Nanobody mutations at the interface with a Tateyamaria 2OG-Fe(II) oxygenase

The target is a 2OG-Fe(II) oxygenase from Tateyamaria. Its site consists mostly of loops, with a strand and a helical stretch alongside, and mixes charged and aromatic side chains.

Target sequence: MDHIIDLDRYPLHMPHSADWEALVAQCKAGLARDGLFNLPGFMQPTALADVLEHVHPRMETESFHHRRAHNIYFKDAVEGLAPDDPALKKVETANHTLCHDQMRGTALDHLYLWPEFATFLAAVMDKPQLFTMDDALAGLNVLEYRPGEALNWHFDRSIFTTTLLLQEASAGGHFEYVKDLRSEDDPNHAGIADLLEGRIAPTTLIQSAGTLNVFLGLNTAHRVSTVGPGTSRIVAVLSHYDSPGRAFTAEEQMGFFGRVA

Starting nanobody: QVQLVESGGGLVQSGDSLRLSCTASGRPFSEFEMGWYRQAPGKRRELVADITFRGKANYADSVKGRFTISRDNTKDTVYLQMNSLKPEDTAVYYCNAITDIFSFEYWGKGTQVTVSS

The predicted pose of the binder on its target:
Amino acid sequence: MDHIIDLDRYPLHMPHSADWEALVAQCKAGLARDGLFNLPGFMQPTALADVLEHVHPRMETESFHHRRAHNIYFKDAVEGLAPDDPALKKVETANHTLCHDQMRGTALDHLYLWPEFATFLAAVMDKPQLFTMDDALAGLNVLEYRPGEALNWHFDRSIFTTTLLLQEASAGGHFEYVKDLRSEDDPNHAGIADLLEGRIAPTTLIQSAGTLNVFLGLNTAHRVSTVGPGTSRIVAVLSHYDSPGRAFTAEEQMGFFGRVA
Amino acid sequence: QVQLVESGGGLVQSGDSLRLSCTASGRPFSEFEMGWYRQAPGKRRELVADITFRGKANYADSVKGRFTISRDNTKDTVYLQMNSLKPEDTAVYYCNAITDIFSFEYWGKGTQVTVSS
């Protein structure tokens, strides 16, 4: 794993060591303060280059062009909003996706299946254990956002999301967010309208390739801004859950990935 | 395959009560956010109530105080208790489920509720 991950900076291989405990505490502080944490240079440059050599030709011939029109709520109707509220207007999210079965044997696959990675995430998230998905297509997914494509404003329905940036866009294509824009007791429709209408500015996260990002997407509004001309954005999503056996149905695989496996 | 099966619709008089049920199968029920929508003839489908994974309920203004949504995770079932029914509540009522990952959405076939004056 030392040829894939910078273990000198990020000693995930040494659970409960002094350095490991310090890293966990730092990551927890970042989650509390910012709603996310970033580990720059997490993936070794040579491993990252090998992953991109695998990904680039497959994006041209084997990826699924994912398109979905949605609003920030992923709902047609929301309590307290009129049916024609501007926040309910659907906007397209689009990317090109490679699935886990297309990433087998890569440094990303080794990282995703590495037990110490799940142990580290569990410690940071105050969970006794975390599990990878039990699905041939989901769990580890690589998403390319090409010029003109974006991931539009939304909240997740899961507590946290883990990403690894593989390739920076030349223009645009940045992770943008507003921490705690809503809560369980306060949907904050006015604050969401302010964001969508440009009356408040989100935080823009500038990341270098090889950066691990973990963020609390349930109550953090977030997006990937439209990718401008030039190089595309490529990001890996690594999905972990607090129970084993999470999988998609055949209908869900077809809907999200355009095929069943 | 995920399936949502509604029951409990019917014809009732103004002021009566009905209880709708929706049983979900095909995935662990705890992975769903559940909801009830309704569609009257010539109208858009509208939210009636929804309930989160953790049991937080939300209601349309038109039904607040009259309707109650609840879930029983041991029976894989969501309920809509509809009290003080009005002719304006006449619609086909649809069960809705949204998964906790990628927000994949499922719909039931609907159950008719008719409230006569």

Residues are numbered sequentially along each chain, not by an antibody scheme. Nothing here is measured in the laboratory: all structures and effects are computed predictions.

In the starting model, the binder's CDR3 lies against target Phe74, Tyr241, Phe248 and Phe256. Around it, acidic binder residues pair with target Lys75, Arg157 and Arg246, and basic ones with target Glu79, Glu184 and Glu252. Each step mutates the current lead, the best design so far, and is compared with it.

The first step combines F53I in CDR2 with F102R in CDR3, and predicted binding is much stronger. Binder Phe53 rests against target Arg157, whereas isoleucine finds no stable partner. Binder Arg102 loses the backbone hydrogen bond to target Arg68 but keeps the packing on Phe248 and Phe256, adds Phe257 and hydrogen bonds to Asn141. A long, flexible side chain may fit well among these rings, although neither mutation is tested alone. Both are carried forward.

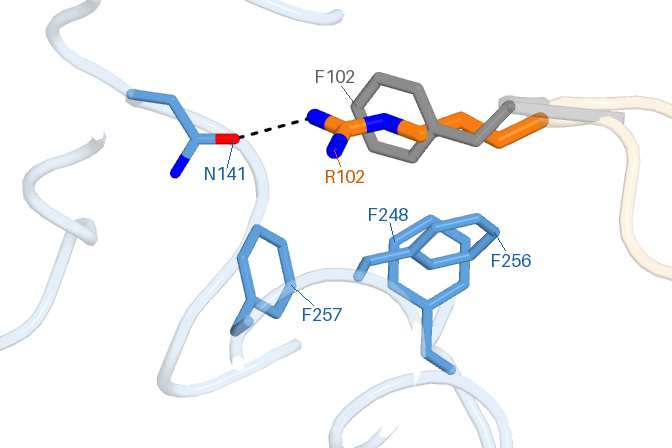
F102R beside target Asn141, Phe248, Phe256 and Phe257, with the old side chain gray, the new one orange and target residues blue. Here and below, any dashes link polar atoms that lie close in one sampled model; only those that persist from model to model count as bonds in the text.

R27K in CDR1 with T99D in CDR3 scores far below the current lead. Binder Arg27 forms a salt bridge with target Glu252 and a hydrogen bond to the Ala247 backbone, while binder Thr99 bonds through its backbone to target Arg157. The variant has no reliable binding pose, so its contacts are unknown. Lysine preserves the charge, so the new carboxylate at 99 is the likelier cause. The pair is dropped.

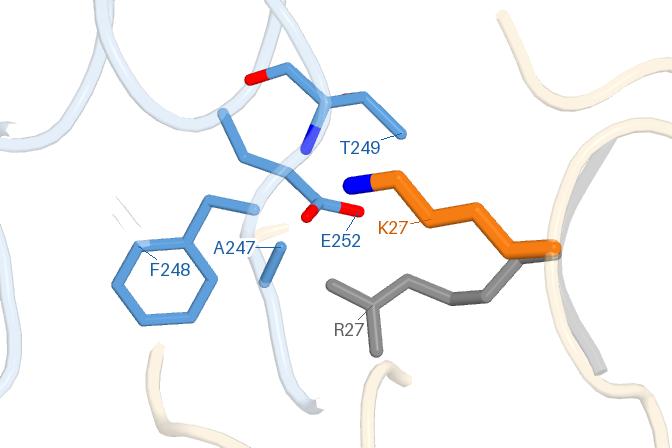
R27K overlaid on the earlier pose, near target Ala247, Phe248, Thr249 and Glu252.

With Y59N in CDR2 and R102M in CDR3, predicted affinity increases greatly. Binder residue 59 only grazes target Glu79, before and after. Binder Met102 gives up target Asn141 and Phe257, keeps Phe248 and Phe256, and regains the backbone bond to Arg68. Elsewhere, binder Leu47 and Ile98 gain packing on target Val78 and Lys75, respectively, though binder Asp61 approaches the like-charged target Glu79. Methionine plausibly offers flexibility without placing a charge among aromatic rings, but Y59N may also contribute. This variant becomes the current lead.

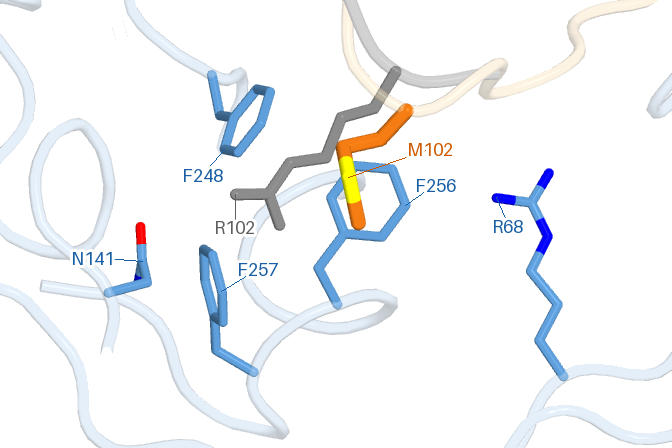
R102M with target Arg68, Asn141, Phe248, Phe256 and Phe257.

The CDR3 pair D100N and F104W is predicted to be strongly deleterious. Removing the charge at binder position 100 reduces its salt bridge with target Arg246 to a hydrogen bond. Binder Trp104 keeps the phenylalanine's packing on target Glu251, Glu252 and Phe256, and adds contact with Gly255 and a hydrogen bond to Glu251. The lost charge pairing could outweigh these additions, or the larger ring could fit the helix less well. Neither mutation is kept.

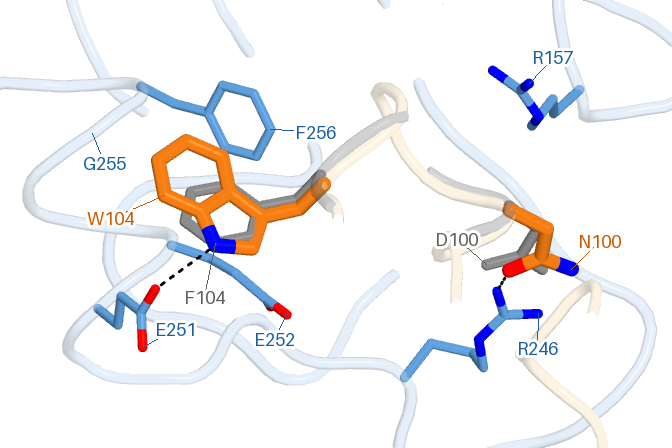
F104W and D100N with target Arg157, Arg246, Glu251, Glu252, Gly255 and Phe256.

Predicted binding is much weaker with G26S and E33Y, both in CDR1, and the model cannot place the variant with confidence. In the current lead, binder Gly26 just brushes target Thr249, while binder Glu33 forms salt bridges with target Lys75 and Arg157. Tyrosine cannot balance those positive charges, a likely cost, though replacing glycine may also strain the loop.

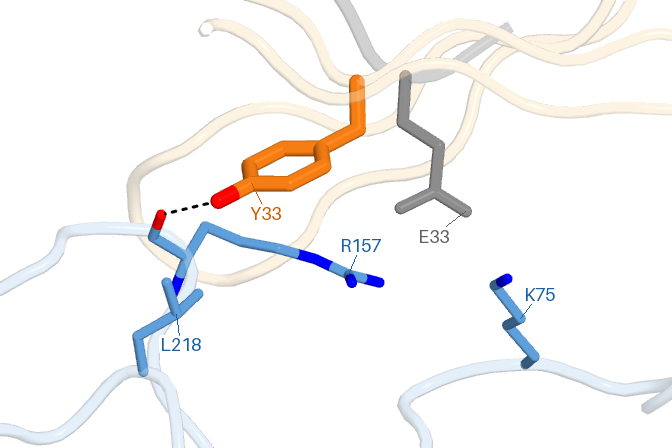
E33Y with target Lys75, Arg157 and Leu218.

Another CDR1 pair, R27F and E33D, scores far below the current lead and yields no dependable pose. Phenylalanine at binder position 27 can form neither the salt bridge to target Glu252 nor a side-chain hydrogen bond to Ala247. Aspartate at 33 stays acidic but is a carbon shorter, and may not reach target Lys75 and Arg157 together. Either change could be responsible.

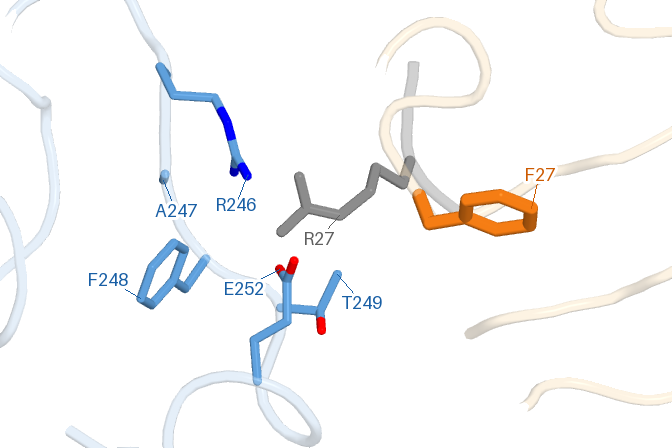
R27F with target Arg246, Ala247, Phe248, Thr249 and Glu252.

E33R in CDR1 and D50N in CDR2 together decrease predicted affinity sharply. In the current lead, both binder residues pair with target Lys75, and binder Glu33 also engages target Arg157. The mutations neutralize one acid and reverse the charge of the other. No pose is well defined, but repulsion from this basic patch is a reasonable inference.

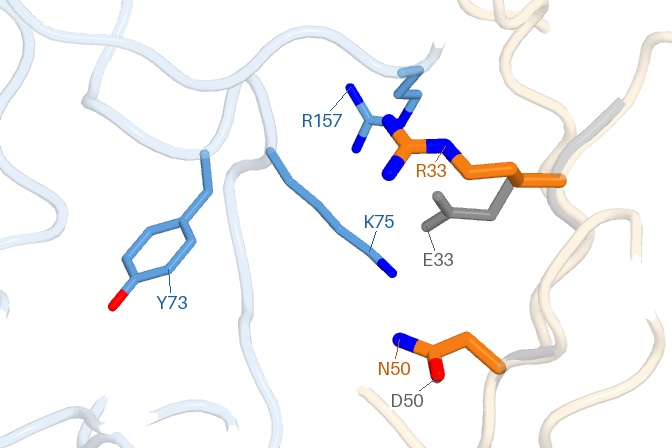
E33R and D50N overlaid on the earlier pose, near target Tyr73, Lys75 and Arg157.

The next step, R54Y in CDR2 with Y106R in CDR3, is predicted to be highly deleterious, and the complex becomes uncertain. In the current lead, binder Arg54 lies against target Leu218, and binder Tyr106 rests on target Glu252 while hydrogen bonding to it and to Thr249. Arginine could in principle pair with that glutamate, but it may not reproduce the ring's packing and the position of its hydroxyl. The share due to R54Y is unknown.

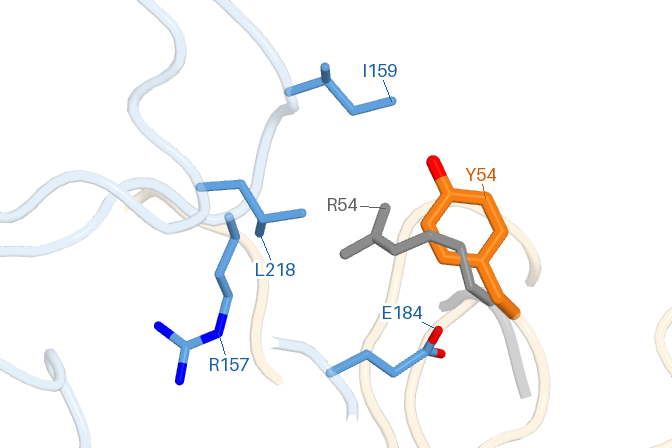
R54Y overlaid on the earlier pose, near target Arg157, Ile159, Glu184 and Leu218.

For T99R and M102L in CDR3, predicted binding is far weaker, without a trustworthy pose. Binder Thr99 has only marginal contact with target Arg157 and Glu252, so a bulky arginine may crowd the loop or repel Arg157. Leucine at 102 remains hydrophobic, but its branching may suit target Phe248 and Phe256 less well than methionine's straight chain.

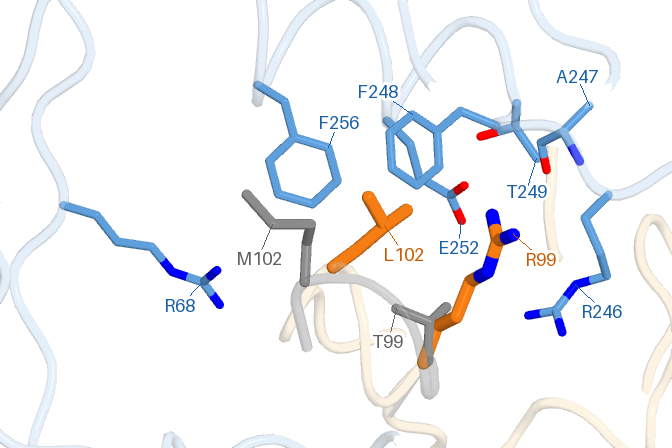
M102L and T99R overlaid on the earlier pose, near target Arg68, Arg246, Phe248, Glu252 and Phe256.

R54L in CDR2 with T99I in CDR3 scores well below the current lead, again with no settled pose. Leucine might be expected to suit target Leu218, and binder Thr99 makes little contact, so the contacts do not explain the loss. Aspartate, arginine and isoleucine at 99 all appear in poorly scoring variants. This suggests that threonine helps shape CDR3, although each replacement comes with another mutation.

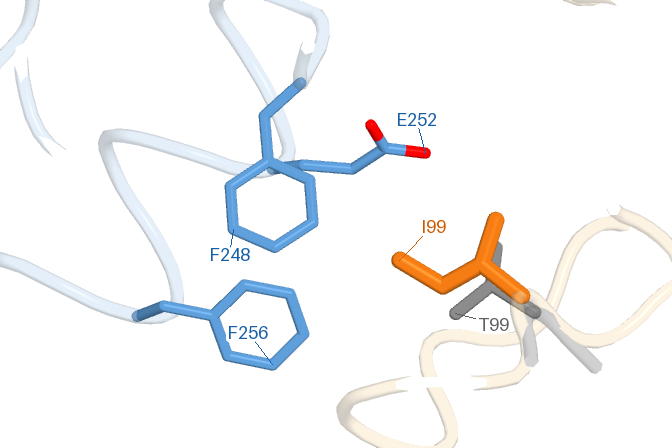
T99I with target Phe248, Glu252 and Phe256.

Predicted affinity decreases with N58T in CDR2 and S103P in CDR3. Binder residue 58 stays against target Glu79. Binder Pro103 retains the backbone bond to target Arg68 and the contact with Phe74, but only packs on Arg157, where serine forms a hydrogen bond. Neighboring binder Met102 also loses its backbone bond to Arg68. New contacts from binder Arg27 and Lys56 do not compensate, perhaps because proline both removes a hydroxyl and constrains the loop. The current lead stands.

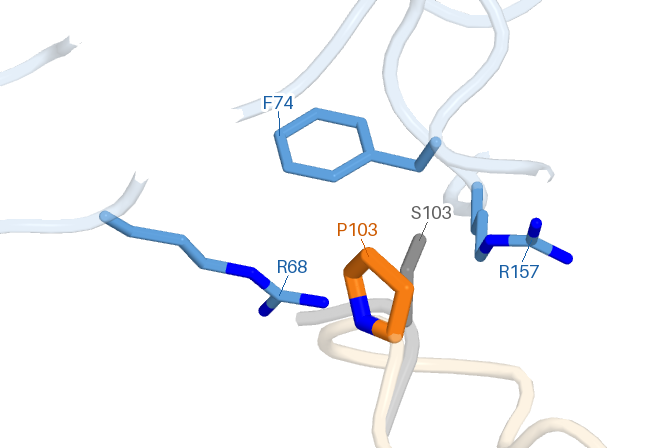
S103P with target Arg68, Phe74 and Arg157.

E31S in CDR1 with N59S in CDR2 is predicted to be roughly neutral. Binder residue 31 loses its salt bridge to target Arg246 and now scarcely reaches it, and residue 59 remains marginal at target Glu79. Binder Ile101 also leaves Arg246, while binder Arg27 gains packing on target Thr249 and Glu252. The salt bridge appears dispensable, possibly because binder Asp100 already pairs with the same arginine. The mutations are not adopted.

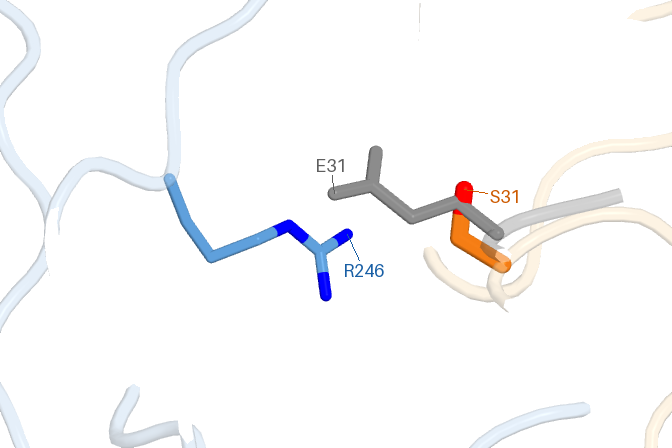
E31S beside target Arg246.

R27I in CDR1 with N59K in CDR2 makes predicted binding much weaker and leaves the pose unresolved. Isoleucine at binder position 27 cannot replace the arginine's polar bonds to target Glu252 and Ala247. Binder position 59 is peripheral, and lysine there would be near the acidic target Glu79, so the loss at 27 seems the more probable cause.

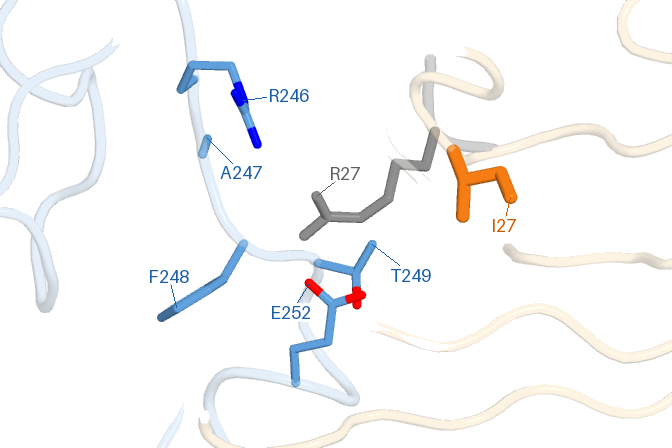
R27I overlaid on the earlier pose, near target Arg246, Ala247, Phe248, Thr249 and Glu252.

D50W in CDR2 with Y106H in CDR3 is predicted to be severely deleterious, and no convincing complex emerges. Tryptophan puts a large neutral ring where binder Asp50 pairs with target Lys75. Histidine is shorter than binder Tyr106 and may fall short of target Thr249 and Glu252. Both positions also change in earlier low-scoring variants, but their effects cannot be separated here.

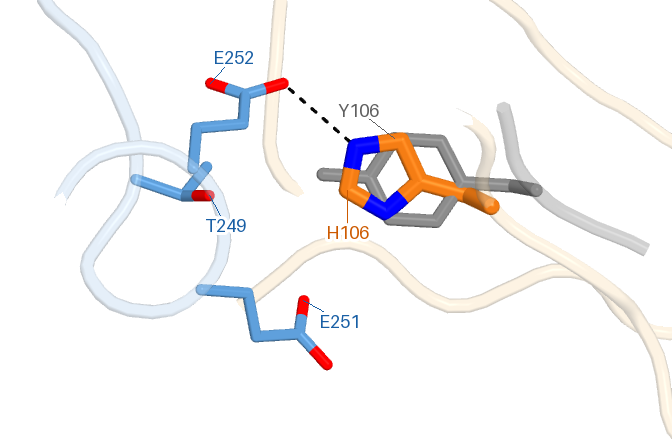
Y106H with target Thr249, Glu251 and Glu252.

R27K in CDR1 with D100E in CDR3 scores above the current lead. Binder Lys27 keeps the bonds to target Ala247 and Glu252, packs on Thr249 and Glu252, and no longer has the arginine's close approach to the positive Arg246. Binder Glu100 preserves the salt bridge to target Arg246, while its extra length adds packing on Arg157 and Ser158 and a hydrogen bond to Ser158. Binder Arg54 gains contact with target Ile159, and binder Ile101 loses contact with Arg246. Either mutation may account for the gain, and both are kept. That Lys27 is accommodated here points to T99D as the problem in the earlier pairing.

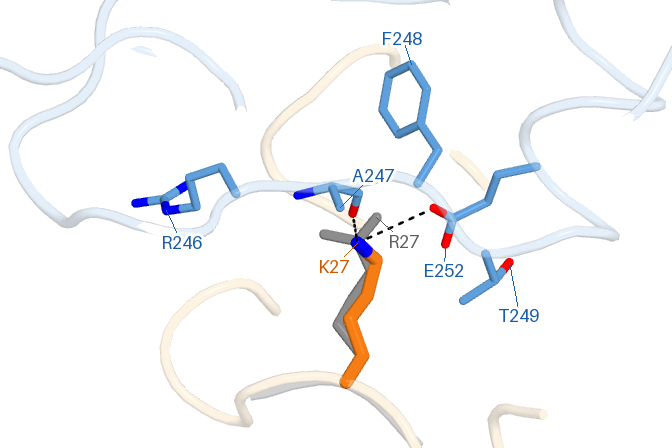
R27K with target Arg246, Ala247, Phe248, Thr249 and Glu252.

This design is the best overall. It carries R27K, F53I, Y59N, D100E and F102M, has a confidently modelled interface, and is predicted to bind much more strongly than the starting nanobody.

Final nanobody: QVQLVESGGGLVQSGDSLRLSCTASGKPFSEFEMGWYRQAPGKRRELVADITIRGKANNADSVKGRFTISRDNTKDTVYLQMNSLKPEDTAVYYCNAITEIMSFEYWGKGTQVTVSS

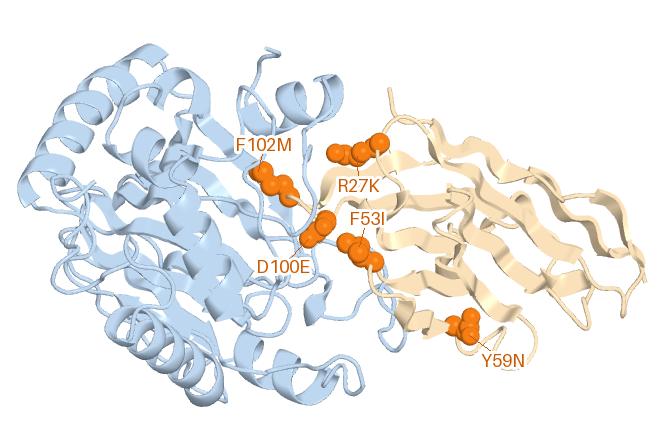
The final complex, with the target pale blue, the binder pale orange and side chains that differ from the start shown as orange spheres.

Because the mutations come in pairs, preferences at individual positions remain inferences. The predictions favor a hydrophobic CDR3 center, with binder Ile101, a flexible Met102 and Phe104 covering target Met133, Tyr241, Phe248 and Phe256, and Ser103 bonding to target Arg68 and Arg157. Around it they favor matched charges: binder Glu33 and Asp50 at the basic patch of target Lys75 and Arg157, an acid at 100, preferably glutamate, for target Arg246, and a basic residue at 27 for target Glu252. Binder Tyr106, which bonds to target Thr249 and Glu252, is best retained, as are Arg54 and Thr99, while positions 31 and 59 appear more permissive. The predictions argue against removing the charges at 27, 33, 50 or 100, shortening Glu33, or placing proline at 103.